# Side-chain swaps in a minibinder against a Thiomonas ABC transporter ATPase

The target is the ATPase component of an ABC-type transport system from Thiomonas.

Target sequence: MIDAQQLHIRYGHEEIVKGVQLRLAPGETLALLGPNGCGKTTLLKALCAIHAPHAGSVQVDGQDLFTLSAPERARRIAYVPQQHRLVFAYSVIDVVMMGRLASRGLIARPAADDFAAVHAILHRLGLQGLATRSYAALSGGQRQQVLIARALAQDAPYLLLDEPASSLDFGNQLRLLELLAQLRDDGRAVLFTTHHPDHAFVVASRVILMQAGRFIAQGSPAQCIDRDQLARLYGLAPDHLERTLLAPHWSTHRAMG

Starting binder sequence: MSELSEEVKEKADELFSHFGGSYDEEVERALSKYGIPEDDKEKALVKRLEELLEKFEEDLKEEEDDDAKKWDSLFIKNIKQILAEIEKQ

Predicted starting complex, target first:
Amino acid sequence: MIDAQQLHIRYGHEEIVKGVQLRLAPGETLALLGPNGCGKTTLLKALCAIHAPHAGSVQVDGQDLFTLSAPERARRIAYVPQQHRLVFAYSVIDVVMMGRLASRGLIARPAADDFAAVHAILHRLGLQGLATRSYAALSGGQRQQVLIARALAQDAPYLLLDEPASSLDFGNQLRLLELLAQLRDDGRAVLFTTHHPDHAFVVASRVILMQAGRFIAQGSPAQCIDRDQLARLYGLAPDHLERTLLAPHWSTHRAMG
Amino acid sequence: MSELSEEVKEKADELFSHFGGSYDEEVERALSKYGIPEDDKEKALVKRLEELLEKFEEDLKEEEDDDAKKWDSLFIKNIKQILAEIEKQ
Repeated sequence: MIDAQQLHIRYGHEEIVKGVQLRLAPGETLALLGPNGCGKTTLLKALCAIHAPHAGSVQVDGQDLFTLSAPERARRIAYVPQQHRLVFAYSVIDVVMMGRLASRGLIARPAADDFAAVHAILHRLGLQGLATRSYAALSGGQRQQVLIARALAQDAPYLLLDEPASSLDFGNQLRLLELLAQLRDDGRAVLFTTHHPDHAFVVASRVILMQAGRFIAQGSPAQCIDRDQLARLYGLAPDHLERTLLAPHWSTHRAMG
Repeated sequence: MSELSEEVKEKADELFSHFGGSYDEEVERALSKYGIPEDDKEKALVKRLEELLEKFEEDLKEEEDDDAKKWDSLFIKNIKQILAEIEKQ
């Protein structure tokens, strides 16, 4: 279980995350929903030890995350960032191999079983035809799939994805949601951030609504996502959603299929 | 005491991340290991990169597996690119 207690996270003097508590259990798919700038990315970076909290604690399976080495953290948590420009020229297979080696420390080198694992992951995601392609030459959707492949190559029990559907066209959003459902069905613990409520309905077992650095609700998608909650979350007038056709199915609390 | 550009720091951080490290961790290690003043982070980074370069060059000479050779050569090239950018500053 990832167990974050009373997290306060600052950039300089500005408090971005304001005393939140979050748990992610094995086999759970948790969606963190909120508007841009509410603190979602800042929170995920703390859960990966990329940014230290000012106060509070993060434990992973009973161990304090910030006492672990980087390889020890990589054995437990895989992180998929929202934006990822790589500064060096890598092939797709090189990018995915980074995931295999992150858990092994400074002098790790790939072995035959690492290459076999990377090829199996590329095949699973339908990326095998791109293995020798330059990462920089890929579409945004293909780059996102390659970064997910890299995270899967870590073979970590916890997967944290930051806005994984952002900048994807509709078809690639559906492919991503299918992948997240497969990871859930395989028993992975998944946390993803989004500002799209319908993605939570499709794949999440639990939802947290985040606004201005605080959690304002949590529970099942049906319990937390309705017209009034969405209007409050995004600062909309009471009748705005009726006029924009943004989320008509959320007003009835319909079960996801 | 020169200041490293953000571009060099970003490249070094990406390079070190392949080994479970970071720019900050590896520079701090080099500052301590070589007794370098804390305000000379460029010297610390150069020492650390040269140490890795020697390691990968030695591994490449002894390696017979084609895939492992390609991996070693990739990092040698990337380390040399960072070192060249530091010299241009």

Every structure and binding effect described here is a computational prediction rather than a measurement.

## Helices 3 and 4 at target Leu106 and Asp94

Candidate L52I/D67Y is predicted to enhance affinity over the starting design. Binder Ile52 lies against target Leu106, as leucine did. In helix 4, Asp67 touched only target Phe115, whereas Tyr67 also reaches target Pro110 and hydrogen-bonds to target Asp94. Replacing an acid near another acid with a hydrogen-bond donor plausibly helps, though neither swap is tested alone. Both carry forward.

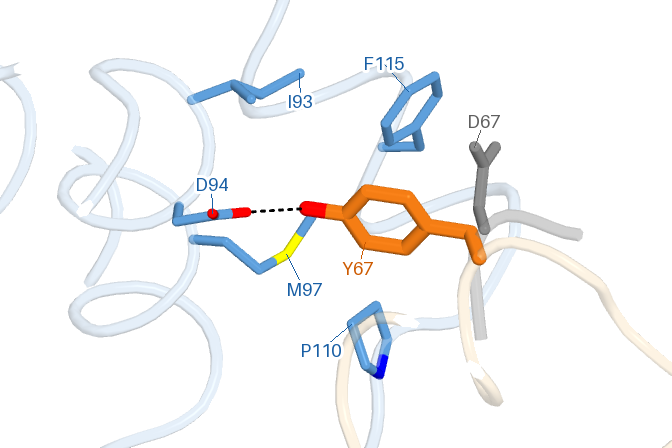
D67Y, with the old side chain gray, the new one orange, and target residues including Asp94, Pro110 and Phe115 blue. The close-ups each come from a single predicted structure, whose polar contacts are dashed; a bond that most other predictions lack is treated as absent in the text.

## The binder face along target Tyr90, Met98 and Ile107

For E14K/H18Y/E26F, computed affinity is far lower than for the best design so far. Binder Glu14 hydrogen-bonded to the backbone of target Val87 and Phe88, His18 bonded to target Tyr90, and Glu26 had no lasting contact. The candidate cannot be placed reliably, so its contacts are unknown, but lysine cannot accept hydrogen bonds as glutamate does.

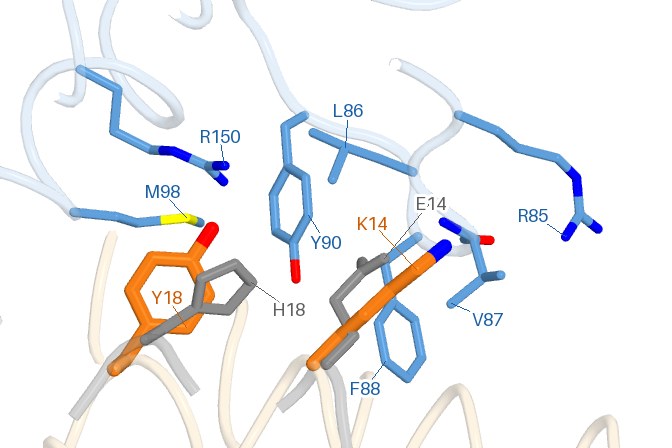
H18Y and E14K laid onto the earlier design's pose, near target Val87, Phe88, Tyr90 and Met98.

With H18N/R48L in place, modelled binding is stronger than for the best design so far. Binder Asn18 keeps the hydrogen bond to target Tyr90 and the contact with Met98, but no longer presses on the tyrosine. Binder Leu48 gives up arginine's faint touch on target Leu106. A smaller residue may fit position 18 better, though the contacts do not settle it. Both swaps are kept.

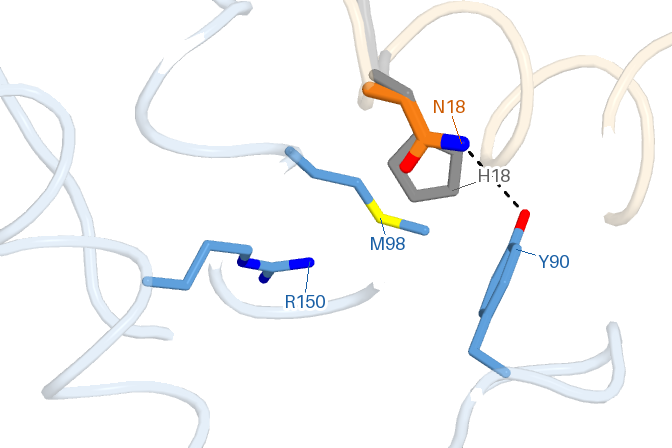
H18N beside target Tyr90, Met98 and Arg150.

The next candidate is Y23V/F56L, and its predicted binding is on par with that of the best design so far. Binder position 23 stays off the target, while Leu56 rests on target Ile107, which phenylalanine only grazed. Target Tyr90 trades its hydrogen bond from binder Asn18 to Asn78. Neither swap is kept.

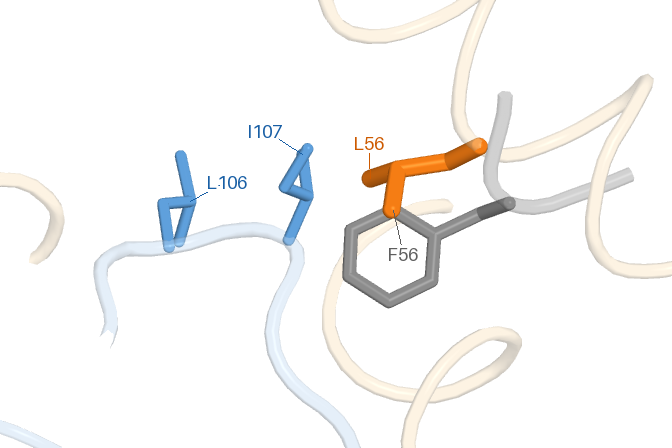
F56L beside target Leu106 and Ile107.

## The middle of helix 4

With L74E/F75L, the modelled association seems to deteriorate sharply. Binder Leu74 lay against target Tyr90 and Asp94, but Glu74 only brushes target Ala89, possibly repelled by the aspartate. Binder Leu75 loses a faint contact with target Met98, and binder Asp59 parts from target Arg109.

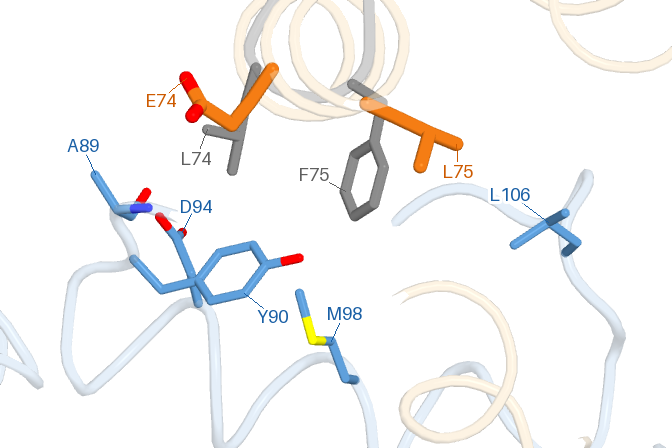
L74E and F75L near target Ala89, Tyr90, Asp94 and Met98.

If the binder acquires E25D/W71V, the complex is expected to be much less stable. Binder Trp71 spread across target Asp94, Met97, Met98, Leu101, Arg109 and Pro110, and hydrogen-bonded to the Ala108 backbone. Valine reaches only Pro110, probably leaving a largely hydrophobic surface uncovered. The shorter binder Asp25 also loses a salt bridge to target Arg73, so the cost may be shared.

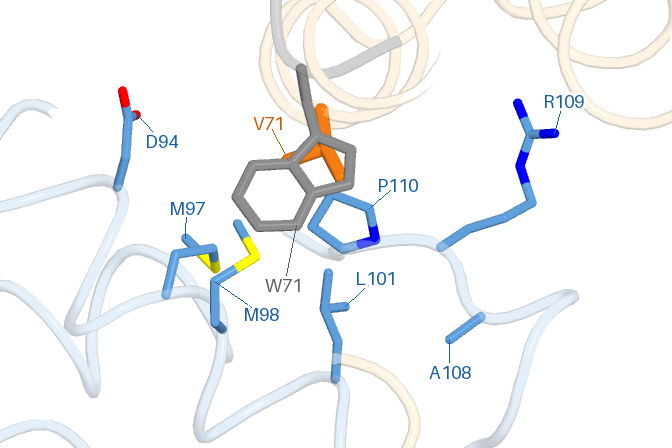
W71V among target Met97, Met98, Leu101, Ala108 and Pro110.

## The target loops around Val87 and Ile107

Candidate E14L/I82V is predicted to lower affinity greatly. Binder Val82 still meets target Phe88. Binder Leu14 touches target Val87, but its hydrocarbon side chain cannot make glutamate's hydrogen bonds to the loop backbone, a likely source of the loss.

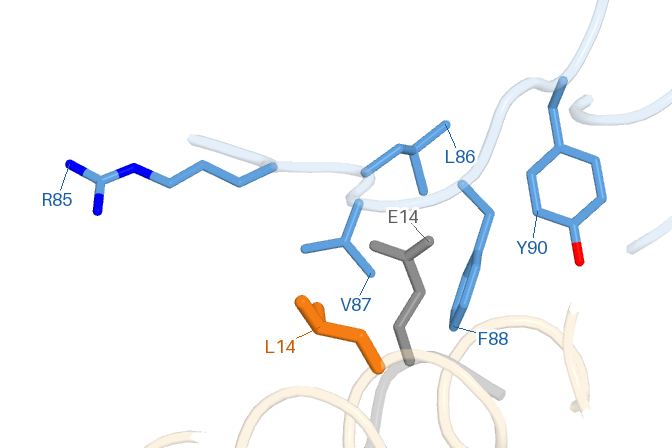
E14L against target Leu86, Val87 and Phe88.

For E10V/E14Y, computed affinity falls far below that of the best design so far. Binder Val10 touches target Arg85 without glutamate's salt bridge. Binder Tyr14 hydrogen-bonds to target His84 and lies against Val87, Phe88 and Tyr90, yet these contacts apparently cannot replace the lost salt bridge and backbone bonds.

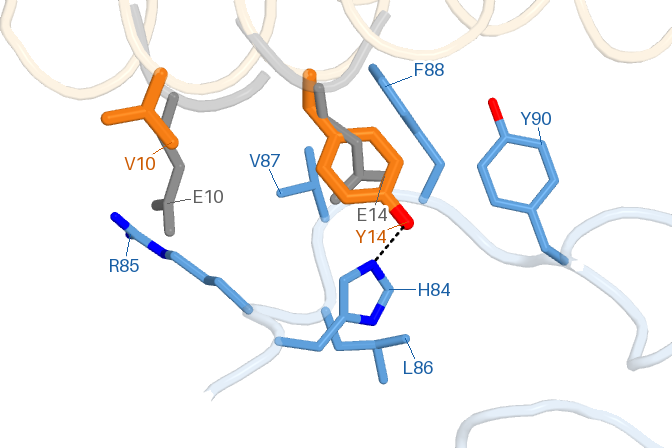
E14Y and E10V near target His84, Arg85, Val87 and Phe88.

With F56I/D59L in helix 3, modelled binding is weaker than for the best design so far. Both new side chains settle on target Ile107, and binder position 59 leaves target Arg109. More hydrophobic contact here brings no net benefit, and the contacts do not clearly explain the decline.

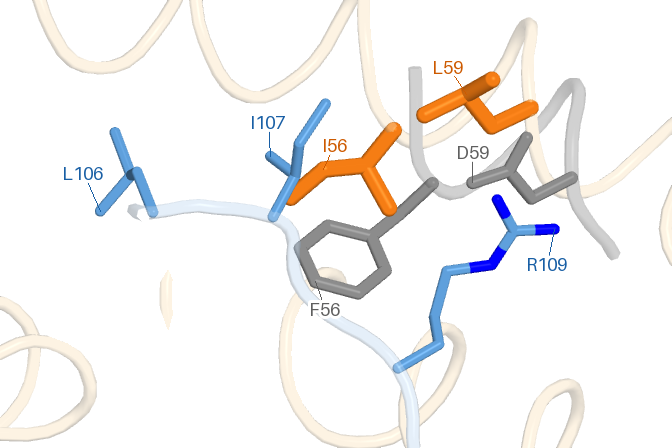
D59L and F56I beside target Leu106, Ile107 and Arg109.

Next comes E14M/F19V, whose predicted binding is far weaker than that of the best design so far. Binder Met14 lies along target Leu86, Val87 and Phe88 without bonding to their backbone, which suggests that similar length is no substitute for a carboxylate. The smaller binder Val19 keeps target Leu106 but loses Gly105.

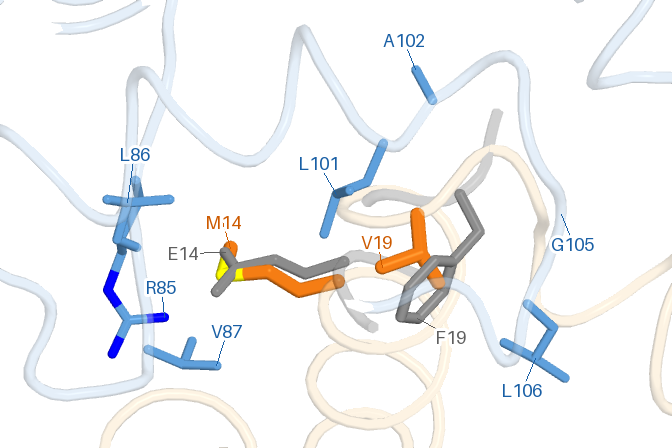
E14M and F19V near target Leu86, Val87, Gly105 and Leu106.

With K11Y/E14Y, the computed association seems to worsen severely. Binder Lys11 lay across target Val87 and Phe88, next to the backbone bonds made by binder Glu14. No reliable bound arrangement emerges, so crowding by the two rings and loss of those bonds are only possible explanations.

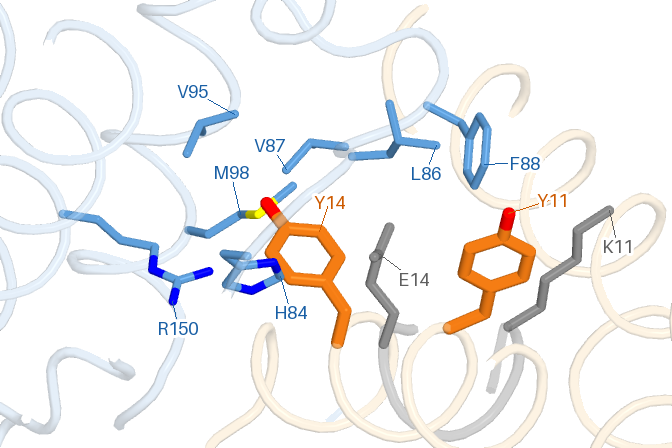
E14Y and K11Y with target His84, Leu86, Val87 and Phe88.

## Around target Phe88, Tyr90 and Arg109

Should the binder take on A68S/N78L, the complex is expected to be far less stable. Binder Ser68 only skims target Arg109 and Pro110. Binder Leu78 keeps asparagine's contact with target Phe88 and adds Tyr90. It cannot, however, hydrogen-bond to that tyrosine, as Asn78 does in several other candidates, and this may matter.

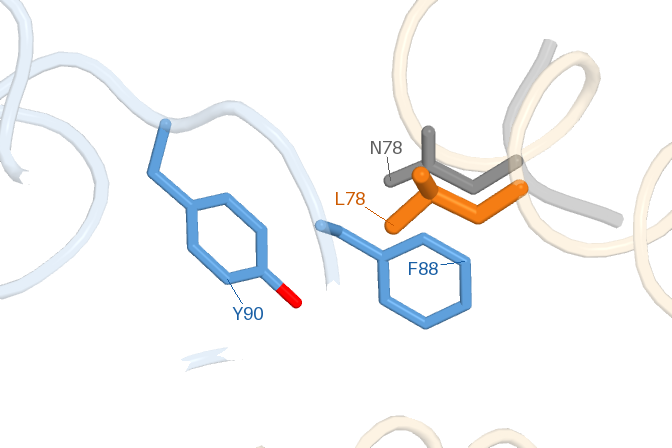
N78L beside target Phe88 and Tyr90.

Candidate D59E/N78L is predicted to be strongly affinity-lowering. The longer binder Glu59 gains a salt bridge to target Arg109, Leu78 again meets target Phe88 and Tyr90, and binder Trp71 loses target Asp94. Two large losses now share N78L, which casts suspicion on it without isolating it.

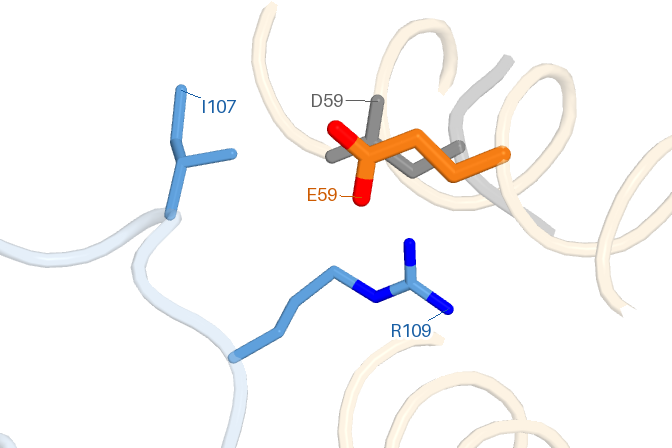
D59E beside target Ile107 and Arg109.

For E14L/G20V, modelled affinity is much lower than for the best design so far. Binder Val20 rests on target Ala74 and Ala102, where glycine made only glancing contacts. Binder Leu14 touches target Arg85 and Val87, but the backbone hydrogen bonds are again missing, which probably outweighs the added packing.

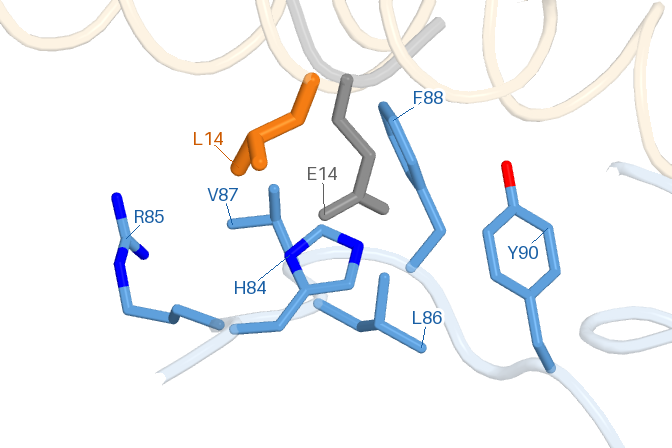
E14L near target Arg85, Val87 and Phe88.

With N18A/D59N/D72F in place, predicted binding is stronger than for the best design so far. Binder Ala18 keeps its contact with target Met98, while binder Asn78 takes over the hydrogen bond to target Tyr90. Binder Asn59 leaves target Arg109 and grazes Ile107. Binder Phe72 lies against that arginine in place of a salt bridge. Aromatic rings can pair well with arginine, but no single swap can be credited. All three are kept.

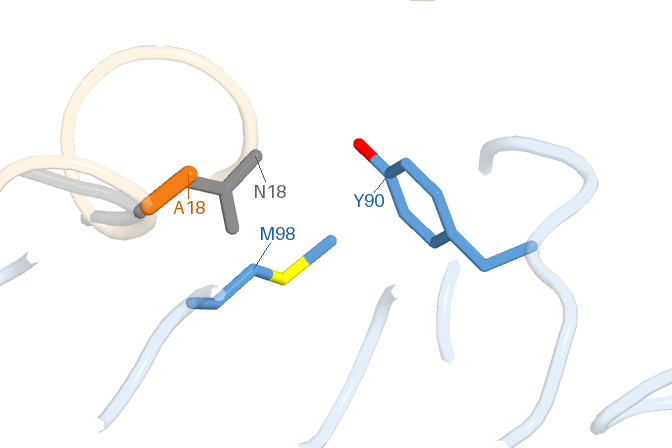
N18A beside target Tyr90 and Met98.

The candidate assessed here is A68S/N78S, and its computed binding is far weaker than that of the best design so far. Binder Ser78 still touches target Phe88 but loses the bond to Tyr90, perhaps because it is too short. Binder Ser68 loosens alanine's contact with target Arg109, while binder Tyr67 and Trp71 lose target Met97 and Asp94, respectively.

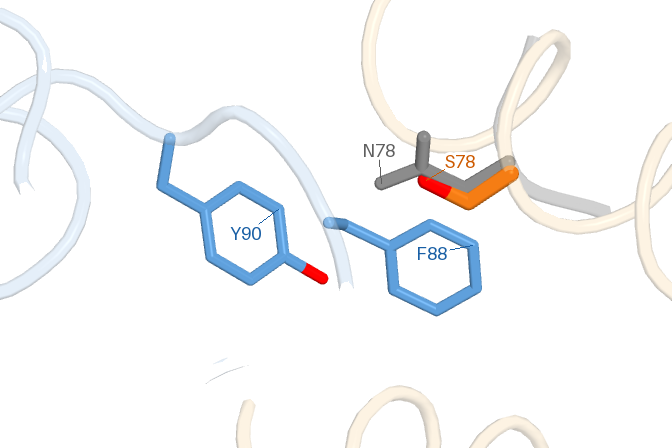
N78S beside target Phe88 and Tyr90.

## The whole interface

The best design overall carries H18A/R48L/L52I/D59N/D67Y/D72F. It is predicted to bind far more strongly than the start, with a confidently modelled interface.

Final binder sequence: MSELSEEVKEKADELFSAFGGSYDEEVERALSKYGIPEDDKEKALVKLLEEILEKFEENLKEEEDDYAKKWFSLFIKNIKQILAEIEKQ

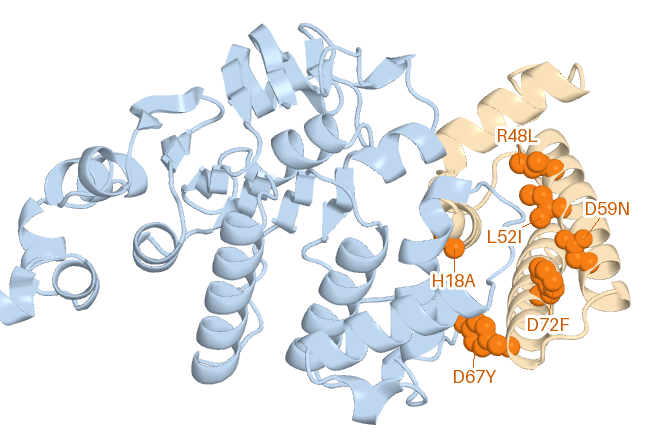
The final complex, with the target pale blue, the binder pale orange and side chains that differ from the start as orange spheres.

The predictions favor a binder with glutamate at 14 to bond to the backbone of target Val87 and Phe88, tryptophan at 71 to cover target Met97, Met98 and Leu101, leucine at 74 against target Tyr90 and Asp94, and asparagine at 78 within bonding reach of target Tyr90. They also favor tyrosine at binder position 67, a small residue at 18, and phenylalanine at 72 against target Arg109. Because swaps always come in groups, each preference is an inference.

In the binder, the predictions argue against hydrophobic, aromatic or basic replacements for Glu14, a small residue at 71, an acid at 74, and leucine or serine at 78. Extra packing does not appear to repay the loss of hydrogen bonds to the target's loop backbone.